Researcher: The binder covers a loop-rich surface of an HNH domain-containing protein from a Pseudonocardiales bacterium, where hydrophobic side chains lie among charged ones.

The target: MLRDQLDPAAAIRHAETVCLDSGKTNRTPCWICGRPIRYARAAVHRLIGVADGGDPTDPDNLVPAHRSCAPVPNSRRW

The starting antibody Fv: VH: DVQLQESGPGLVKPSQSLSLTCTVTGYSITSGYDWNWIRQFPGNELEWMGYISDSGSTNYNPSLKSRISITRDTSKNQFFLQLNPVTTEDTATYYCARNHYLRRDFDYWGQGTLVTVSA VL: DIKMTQSPSLMSASPGEKVTMTCSASSSVFGVYWYQQKPRSSPKPWIYLNSKLASGVPARFSGSGSGTSYSLTISSMEAEDAATYYCQQVNGLITTFGAGTKLEIK

Here is the predicted structure of the unmutated complex.
């Protein structure tokens, strides 16, 4: 039995670590604002939310961003 | 049903200003999307020109930054392109299109309008 | 800025053939989007986030790739698939397109 199947949170943390390691290596800018990221303080964002059917562990669905660029809960962006 | 429609003069003289309007129906331009201008040259190459966001912030292709301005009128649900000055190399079909701020795919496009720059 | 190079610029395929076209980036990109365009029409979203089909796109289409190398594949060519296909990427909020691959039916 795979560890990721037993612990969804660990699978999510692993996918986020891979995203941020790749972003740091490639100097990927913030997906939201386009400005450089200090990767020690970076966040990971999903392009397709889980409520919309997005896979939270899919590398193609995870992007690096500033923590301050996370959506505000009461935003009407959609 | 979201629709985008370009309008403006189809012929512009070199050294003058190109001005286009995109009229959006079925969705508010202030609600969560970026509103883009994209052009297609006679050889079919696509070039993203820039956008105005739902909050009114702009972002431009660096190759055009000295010549481009994108503005909006939220009361009419329209956004605008100005490109000044133009040359014959600016002859293209001009599209307006939107992208969600997060996914960034262009999900709705206008039909396009041909602008010819000629003496 | 990141340059996107599509190959080939022009190709033909017979009905039933497998078709593969490529999109290469000058430096690593997060992922690509694909658009289909037919004559006298605006581009249509076709594939987003490398591999996810837009609504209404037939299952014979697929996308794959990572880093600097991406592809669109049609498992079995149909006449309606004749079109020009463009790839696109976003980096630092700057969007760039490839020059397109024109796909014709034999």
């Amino acid at each position: 039995m795979l560890r990721d199947q037993l612990d969804p949170a660990a699978a999510i943390r692993h996918a986020e670590t891979v995203c941020l390691d790749s972003g740091k290596t490639n100097r990927t800018p913030c997906w939201i604002c386009g400005r450089p990221i200090r990767y020690a303080r970076a966040a990971v964002h999903r392009l397709i939310g889980v409520a919309d059917g997005g896979d939270p562990t899919d590398p193609d669905n995870l992007v690096p961003a500033h923590r301050s660029c996370a959506p505000v809960p009461n935003s009407r962006r959609w | 049903d979201v629709q985008l429609q370009e309008s403006g003069p189809g012929l512009v003289k070199p050294s003058q200003s190109l001005s286009l309007t995109c009229t959006v129906t079925g969705y508010s331009i202030t609600s969560g999307y970026d509103w883009n201008w994209i052009r297609q040259f006679p050889g079919n190459e696509l070039e993203w020109m820039g956008y105005i966001s739902d909050s009114g912030s702009t972002n431009y292709n660096p190759s055009l930054k000295s010549r481009i301005s994108i503005t909006r009128d939220t009361s009419k649900n329209q956004f605008f392109l100005q490109l000044n000055p133009v040359t014959t190399e600016d002859t293209a079909t001009y599209y307006c299109a939107r992208n969600h701020y997060l996914r960034r795919d262009f999900d709705y496009w206008g039909q396009g309008t041909l602008v010819t720059v000629s003496a | 800025d990141i340059k996107m190079t599509q190959s080939p610029s022009l190709m033909s395929a017979s009905p039933g053939e497998k078709v593969t076209m490529t999109c290469s980036a000058s430096s690593s990109v997060f992922g690509v989007y694909w658009y289909q365009q037919k004559p006298r029409s605006s581009p249509k979203p076709w594939i987003y986030l490398n591999s996810k089909l837009a609504s209404g796109v037939p299952a014979r289409f697929s996308g794959s790739g990572s880093g600097t190398s991406y592809s669109l594949t049609i498992s079995s060519m149909e006449a309606e698939d004749a079109a020009t296909y463009y790839c696109q990427q976003v980096n630092g909020l700057i969007t760039t397109f490839g020059a397109g691959t024109k796909l014709e039916i034999k």

Modeller: Numbering runs sequentially along each chain. All structures and binding effects here are computed, so experiments might show otherwise. Each step is compared with the parent, the best design so far.

Researcher: True or false: VL S51->M changes predicted binding very little.

Modeller: False; it deteriorates sharply. This CDR-L2 serine only grazes target D60, and methionine leaves the binder without a reliable placement. A long, greasy side chain may fit poorly beside that carboxylate.

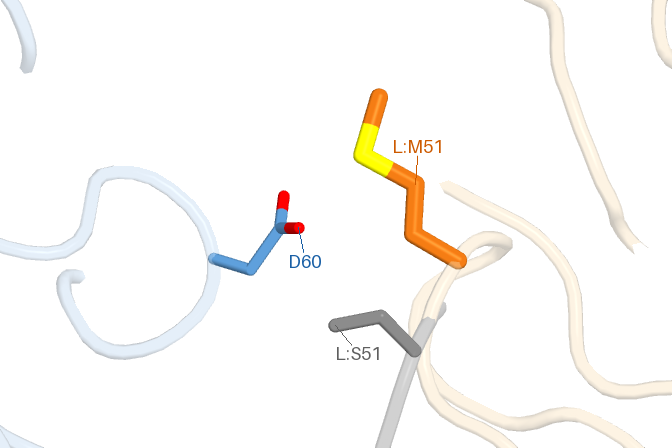
VL S51->M near target D60, with the old side chain gray, the new one orange and target residues blue. In every panel, a dashed line is a polar contact in that particular model; only those that persist from model to model count as bonds in the text.

Researcher: Which direction does predicted binding move with VH R104->N?

Modeller: Steeply downward. The CDR-H3 arginine lies against target W31 and hydrogen-bonds to its backbone. Asparagine, perhaps too short to do both, yields no dependable complex.

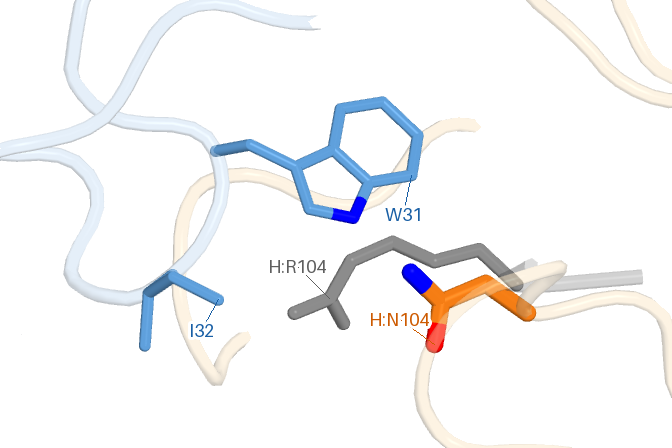
VH R104->N with target W31 and I32.

Researcher: What does VL L93->F do to predicted affinity?

Modeller: Lowers it greatly. The CDR-L3 leucine rests against target C33 and G34, while phenylalanine leaves the binding geometry uncertain. A rigid ring may be too bulky so near the target's backbone.

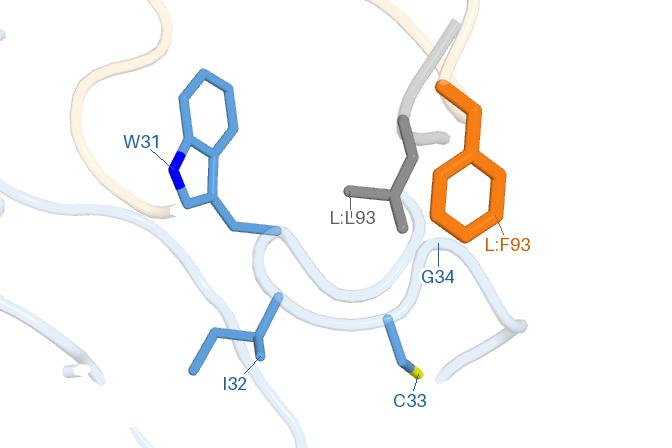
VL L93->F beside target C33 and G34.

Researcher: Is it true that VH L102->I hardly changes predicted binding?

Modeller: No, it deteriorates. This CDR-H3 leucine contacts target L47 and makes a backbone hydrogen bond to target W31. Isoleucine gives no trustworthy arrangement; branching nearer the backbone might disturb the loop.

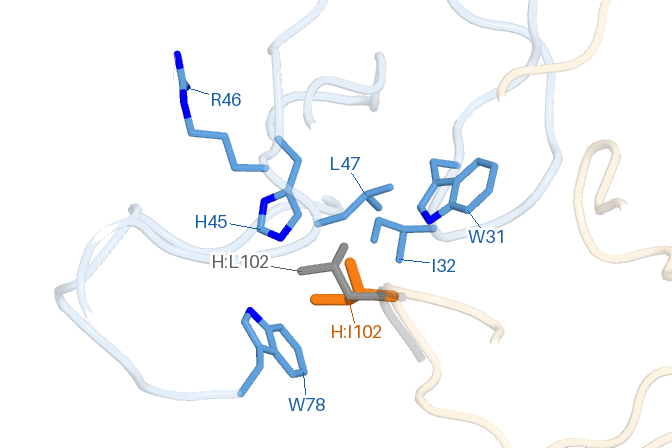
VH L102->I with target W31, R46 and L47.

Researcher: Which way does predicted binding go with VL K52->Q?

Modeller: Far downward. The CDR-L2 lysine touches target I48 and forms a salt bridge with target D58. Neutral glutamine cannot be placed with confidence, suggesting that the positive charge matters.

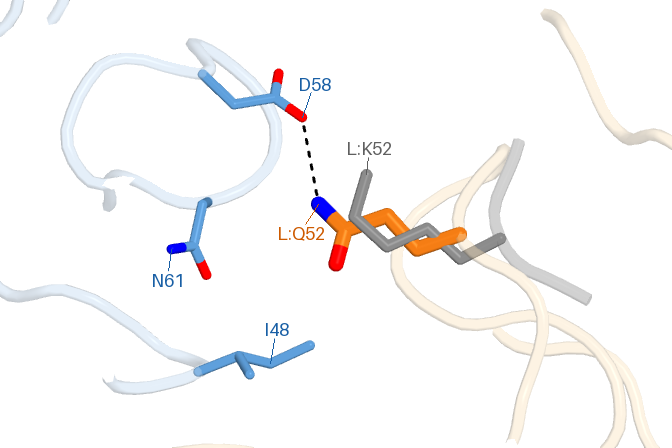
VL K52->Q with target I48, D58 and N61.

Researcher: What does VL L49->Y do to modelled affinity?

Modeller: Cuts it severely. This CDR-L2 leucine meets target L47 and I48 in a hydrophobic cluster. With tyrosine the complex is poorly defined, possibly because the larger ring crowds that cluster.

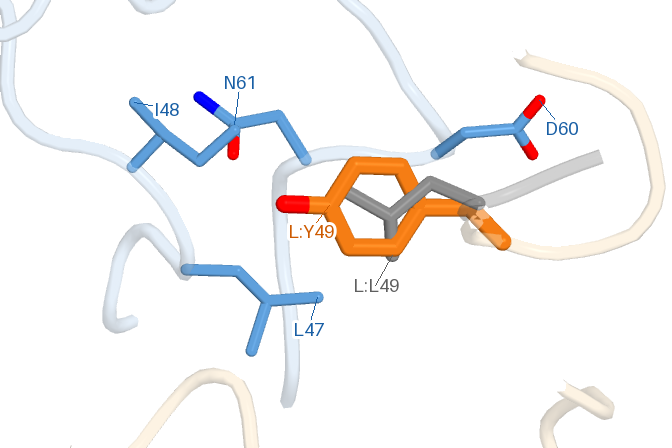
VL L49->Y beside target L47 and I48.

Researcher: True or false: VH R104->F leaves predicted binding nearly unchanged.

Modeller: False; it deteriorates badly, and no clear binding mode emerges. Phenylalanine could stack with target W31 but has no side-chain hydrogen-bond donor. Taken with asparagine, this suggests the position needs arginine's combination of reach, donors and charge.

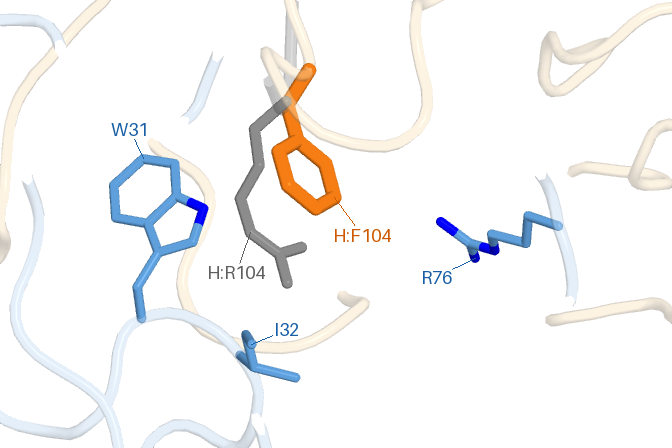
VH R104->F with target W31, I32 and R76.

Researcher: Where does VL V90->I move predicted binding?

Modeller: Downward. The CDR-L3 valine just brushes target W31, and isoleucine contacts it more fully. However, the salt bridge from VH D54 in CDR-H2 to target R77 disappears. The extra bulk may nudge the binder out of position.

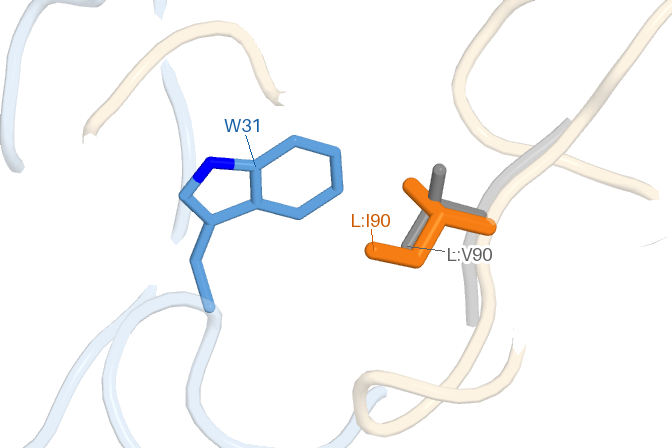
VL V90->I beside target W31.

Researcher: What does VH S31->W do to expected affinity?

Modeller: Nothing meaningful. Neither serine nor tryptophan keeps a lasting contact with the target from this CDR-H1 position, so the added surface apparently goes unused.

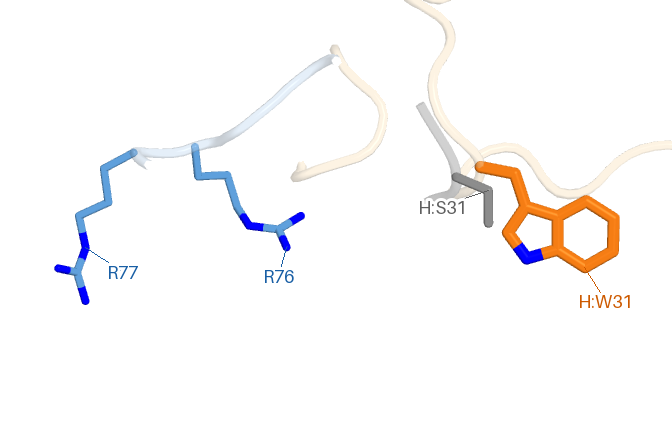
VH S31->W with target R76 and R77.

Researcher: True or false: VL V90->L barely alters predicted binding.

Modeller: False; it deteriorates. Valine's light touch on target W31 gives way to an uncertain complex. As with isoleucine, one more carbon brings no benefit in this parent.

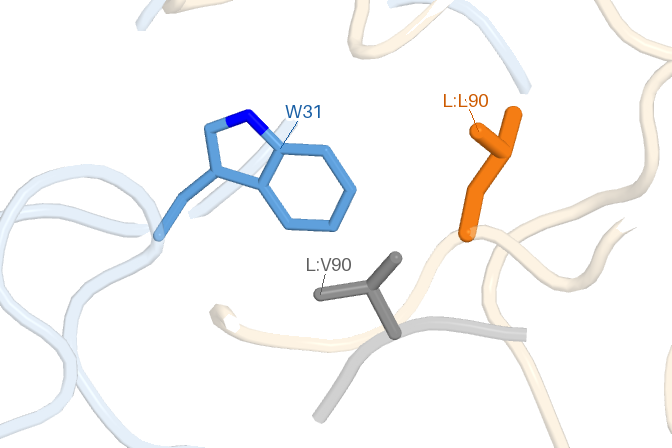
VL V90->L beside target W31.

Researcher: Which direction does predicted binding take with VL F30->H?

Modeller: Upward, making this the parent. The CDR-L1 phenylalanine contacts target D60, L62 and V63. Histidine contacts W31, D60 and V63 and hydrogen-bonds to the backbone of D60, so a polar ring seems better suited here. The VH D54 salt bridge is lost again, so it appears dispensable.

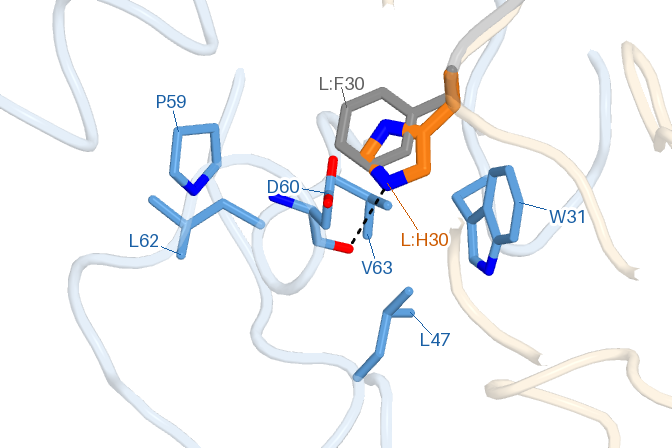
VL F30->H among target W31, D60, L62 and V63.

Researcher: What does VL V90->M do to predicted affinity?

Modeller: Lowers it. Valine now sits against target W31, whereas methionine holds no stable contact. VL S51 gains a hydrogen bond to target D60, but VL N91 leaves target P29. The lost packing may outweigh that bond.

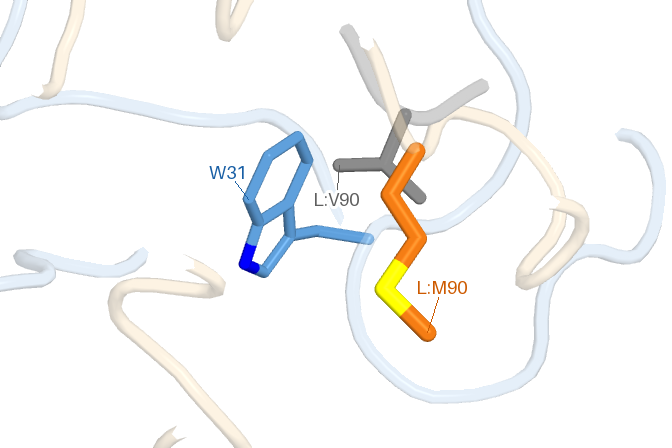
VL V90->M near target W31.

Researcher: True or false: VL G92->N has little effect on modelled binding.

Modeller: False; it deteriorates. This CDR-L3 glycine skims target P29 and G34. Asparagine settles against P29, but the binder shifts and VL N91 loses its own contact there. The loop may need glycine's compactness.

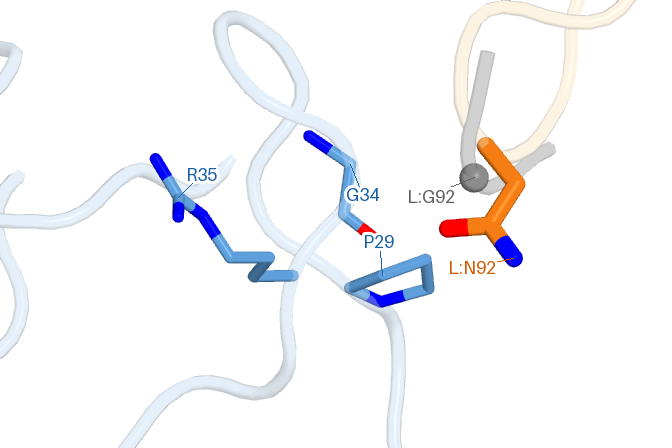
VL G92->N with target P29, G34 and R35.

Researcher: Which way does VL S28->F move predicted binding?

Modeller: Upward, and the edit joins the parent. Both side chains contact target N26, in a helix, from CDR-L1. The ring may cover it more broadly, though the contacts alone don't explain the gain.

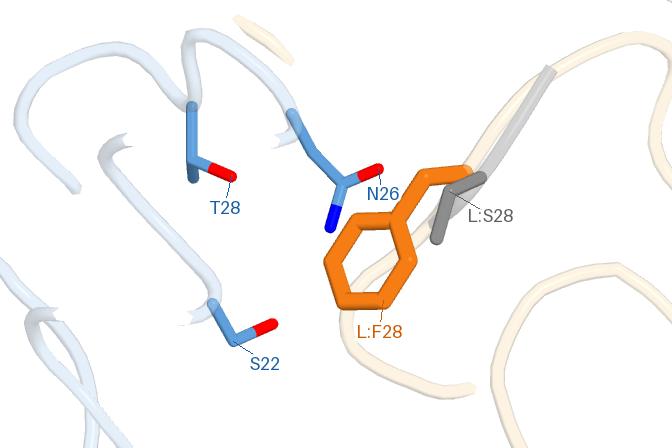
VL S28->F with target S22, N26 and T28.

Researcher: What does VL G31->P do to computed affinity?

Modeller: Raises it, so the parent takes this edit too. The CDR-L1 glycine has no consistent contact, while proline nestles against target W31 and L47 and may stiffen the loop. The binder shifts, bringing VH S55 to target S75, VH Y101 to P73 and VL framework residue Y48 to I48. Meanwhile VL H30 releases target W31 and V63, and VL K52 releases I48.

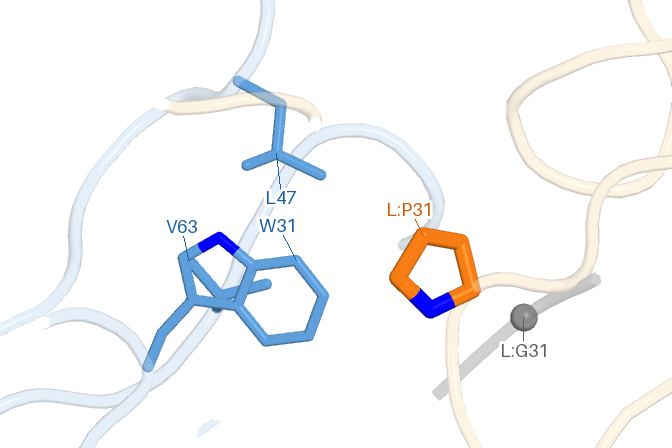
VL G31->P with target W31, L47 and V63.

Researcher: True or false: VH S55->D changes predicted binding very little.

Modeller: True, and the parent stays. This CDR-H2 serine hydrogen-bonds to target N74 and touches N74 and S75. Aspartate sustains none of these contacts, so they seem to contribute little.

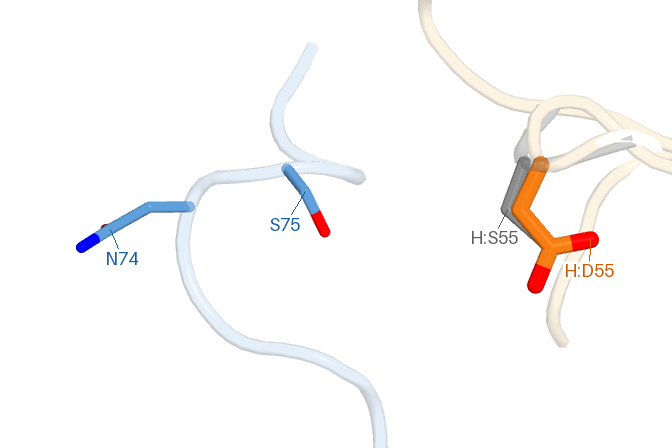
VH S55->D near target N74 and S75.

Researcher: Which direction does predicted binding move with VL V90->M in the present parent?

Modeller: It stays flat, so valine remains. Contact with target W31 dwindles and VL N91 again leaves target P29. VL H30 switches its hydrogen bond from the backbone of target D60 to that of P59, VL S51 bonds to D60, and VL K52 regains I48. These changes may balance out, and an edit's cost evidently depends on its parent.

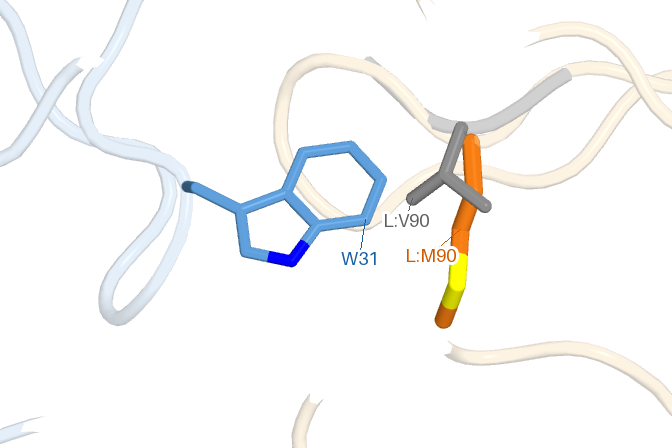
VL V90->M beside target W31 in the parent carrying VL F28, H30 and P31.

Researcher: Which design comes out best overall?

Modeller: The one carrying VL S28->F + F30->H + G31->P, all in CDR-L1. It is predicted to bind far better than the start, with a confidently modelled interface.

Its sequence: VH: DVQLQESGPGLVKPSQSLSLTCTVTGYSITSGYDWNWIRQFPGNELEWMGYISDSGSTNYNPSLKSRISITRDTSKNQFFLQLNPVTTEDTATYYCARNHYLRRDFDYWGQGTLVTVSA VL: DIKMTQSPSLMSASPGEKVTMTCSASSFVHPVYWYQQKPRSSPKPWIYLNSKLASGVPARFSGSGSGTSYSLTISSMEAEDAATYYCQQVNGLITTFGAGTKLEIK

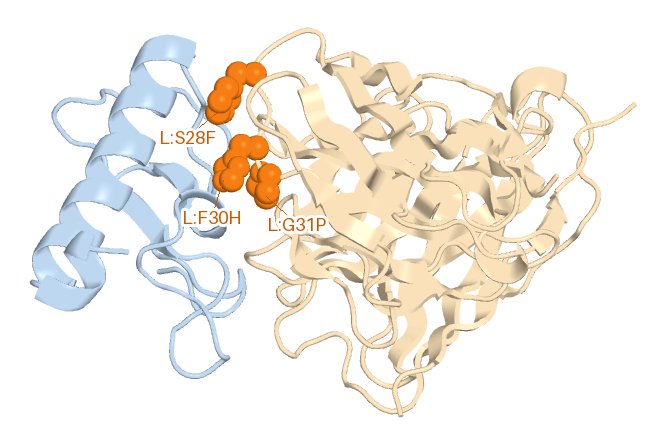
The final complex, with the target pale blue, the binder pale orange and side chains that differ from the start as orange spheres.

Researcher: What does this target want from a binder?

Modeller: The predictions favor close-fitting cover for target W31, L47 and I48, shared among VL P31, L49 and V90 and VH L102. They favor arginine at VH 104, against target W31 and now hydrogen-bonded to the backbone of I32, and leucine at VL 93, over target C33 and G34.

Around target D58 and D60, they favor polar partners: VL K52 for the salt bridge, VL N50 for a hydrogen bond to D60, and VL H30 for bonds to the backbone of D60 and L62. An aromatic ring at VL 28 suits target N26.

They argue against the bulkier replacements tried at VL 49, 51, 92 and 93, against isoleucine at VH 102, and against removing the charge at VL 52 or VH 104. Enlarging VL 90 brings no predicted gain, while VH 31 and 55 look tolerant of change.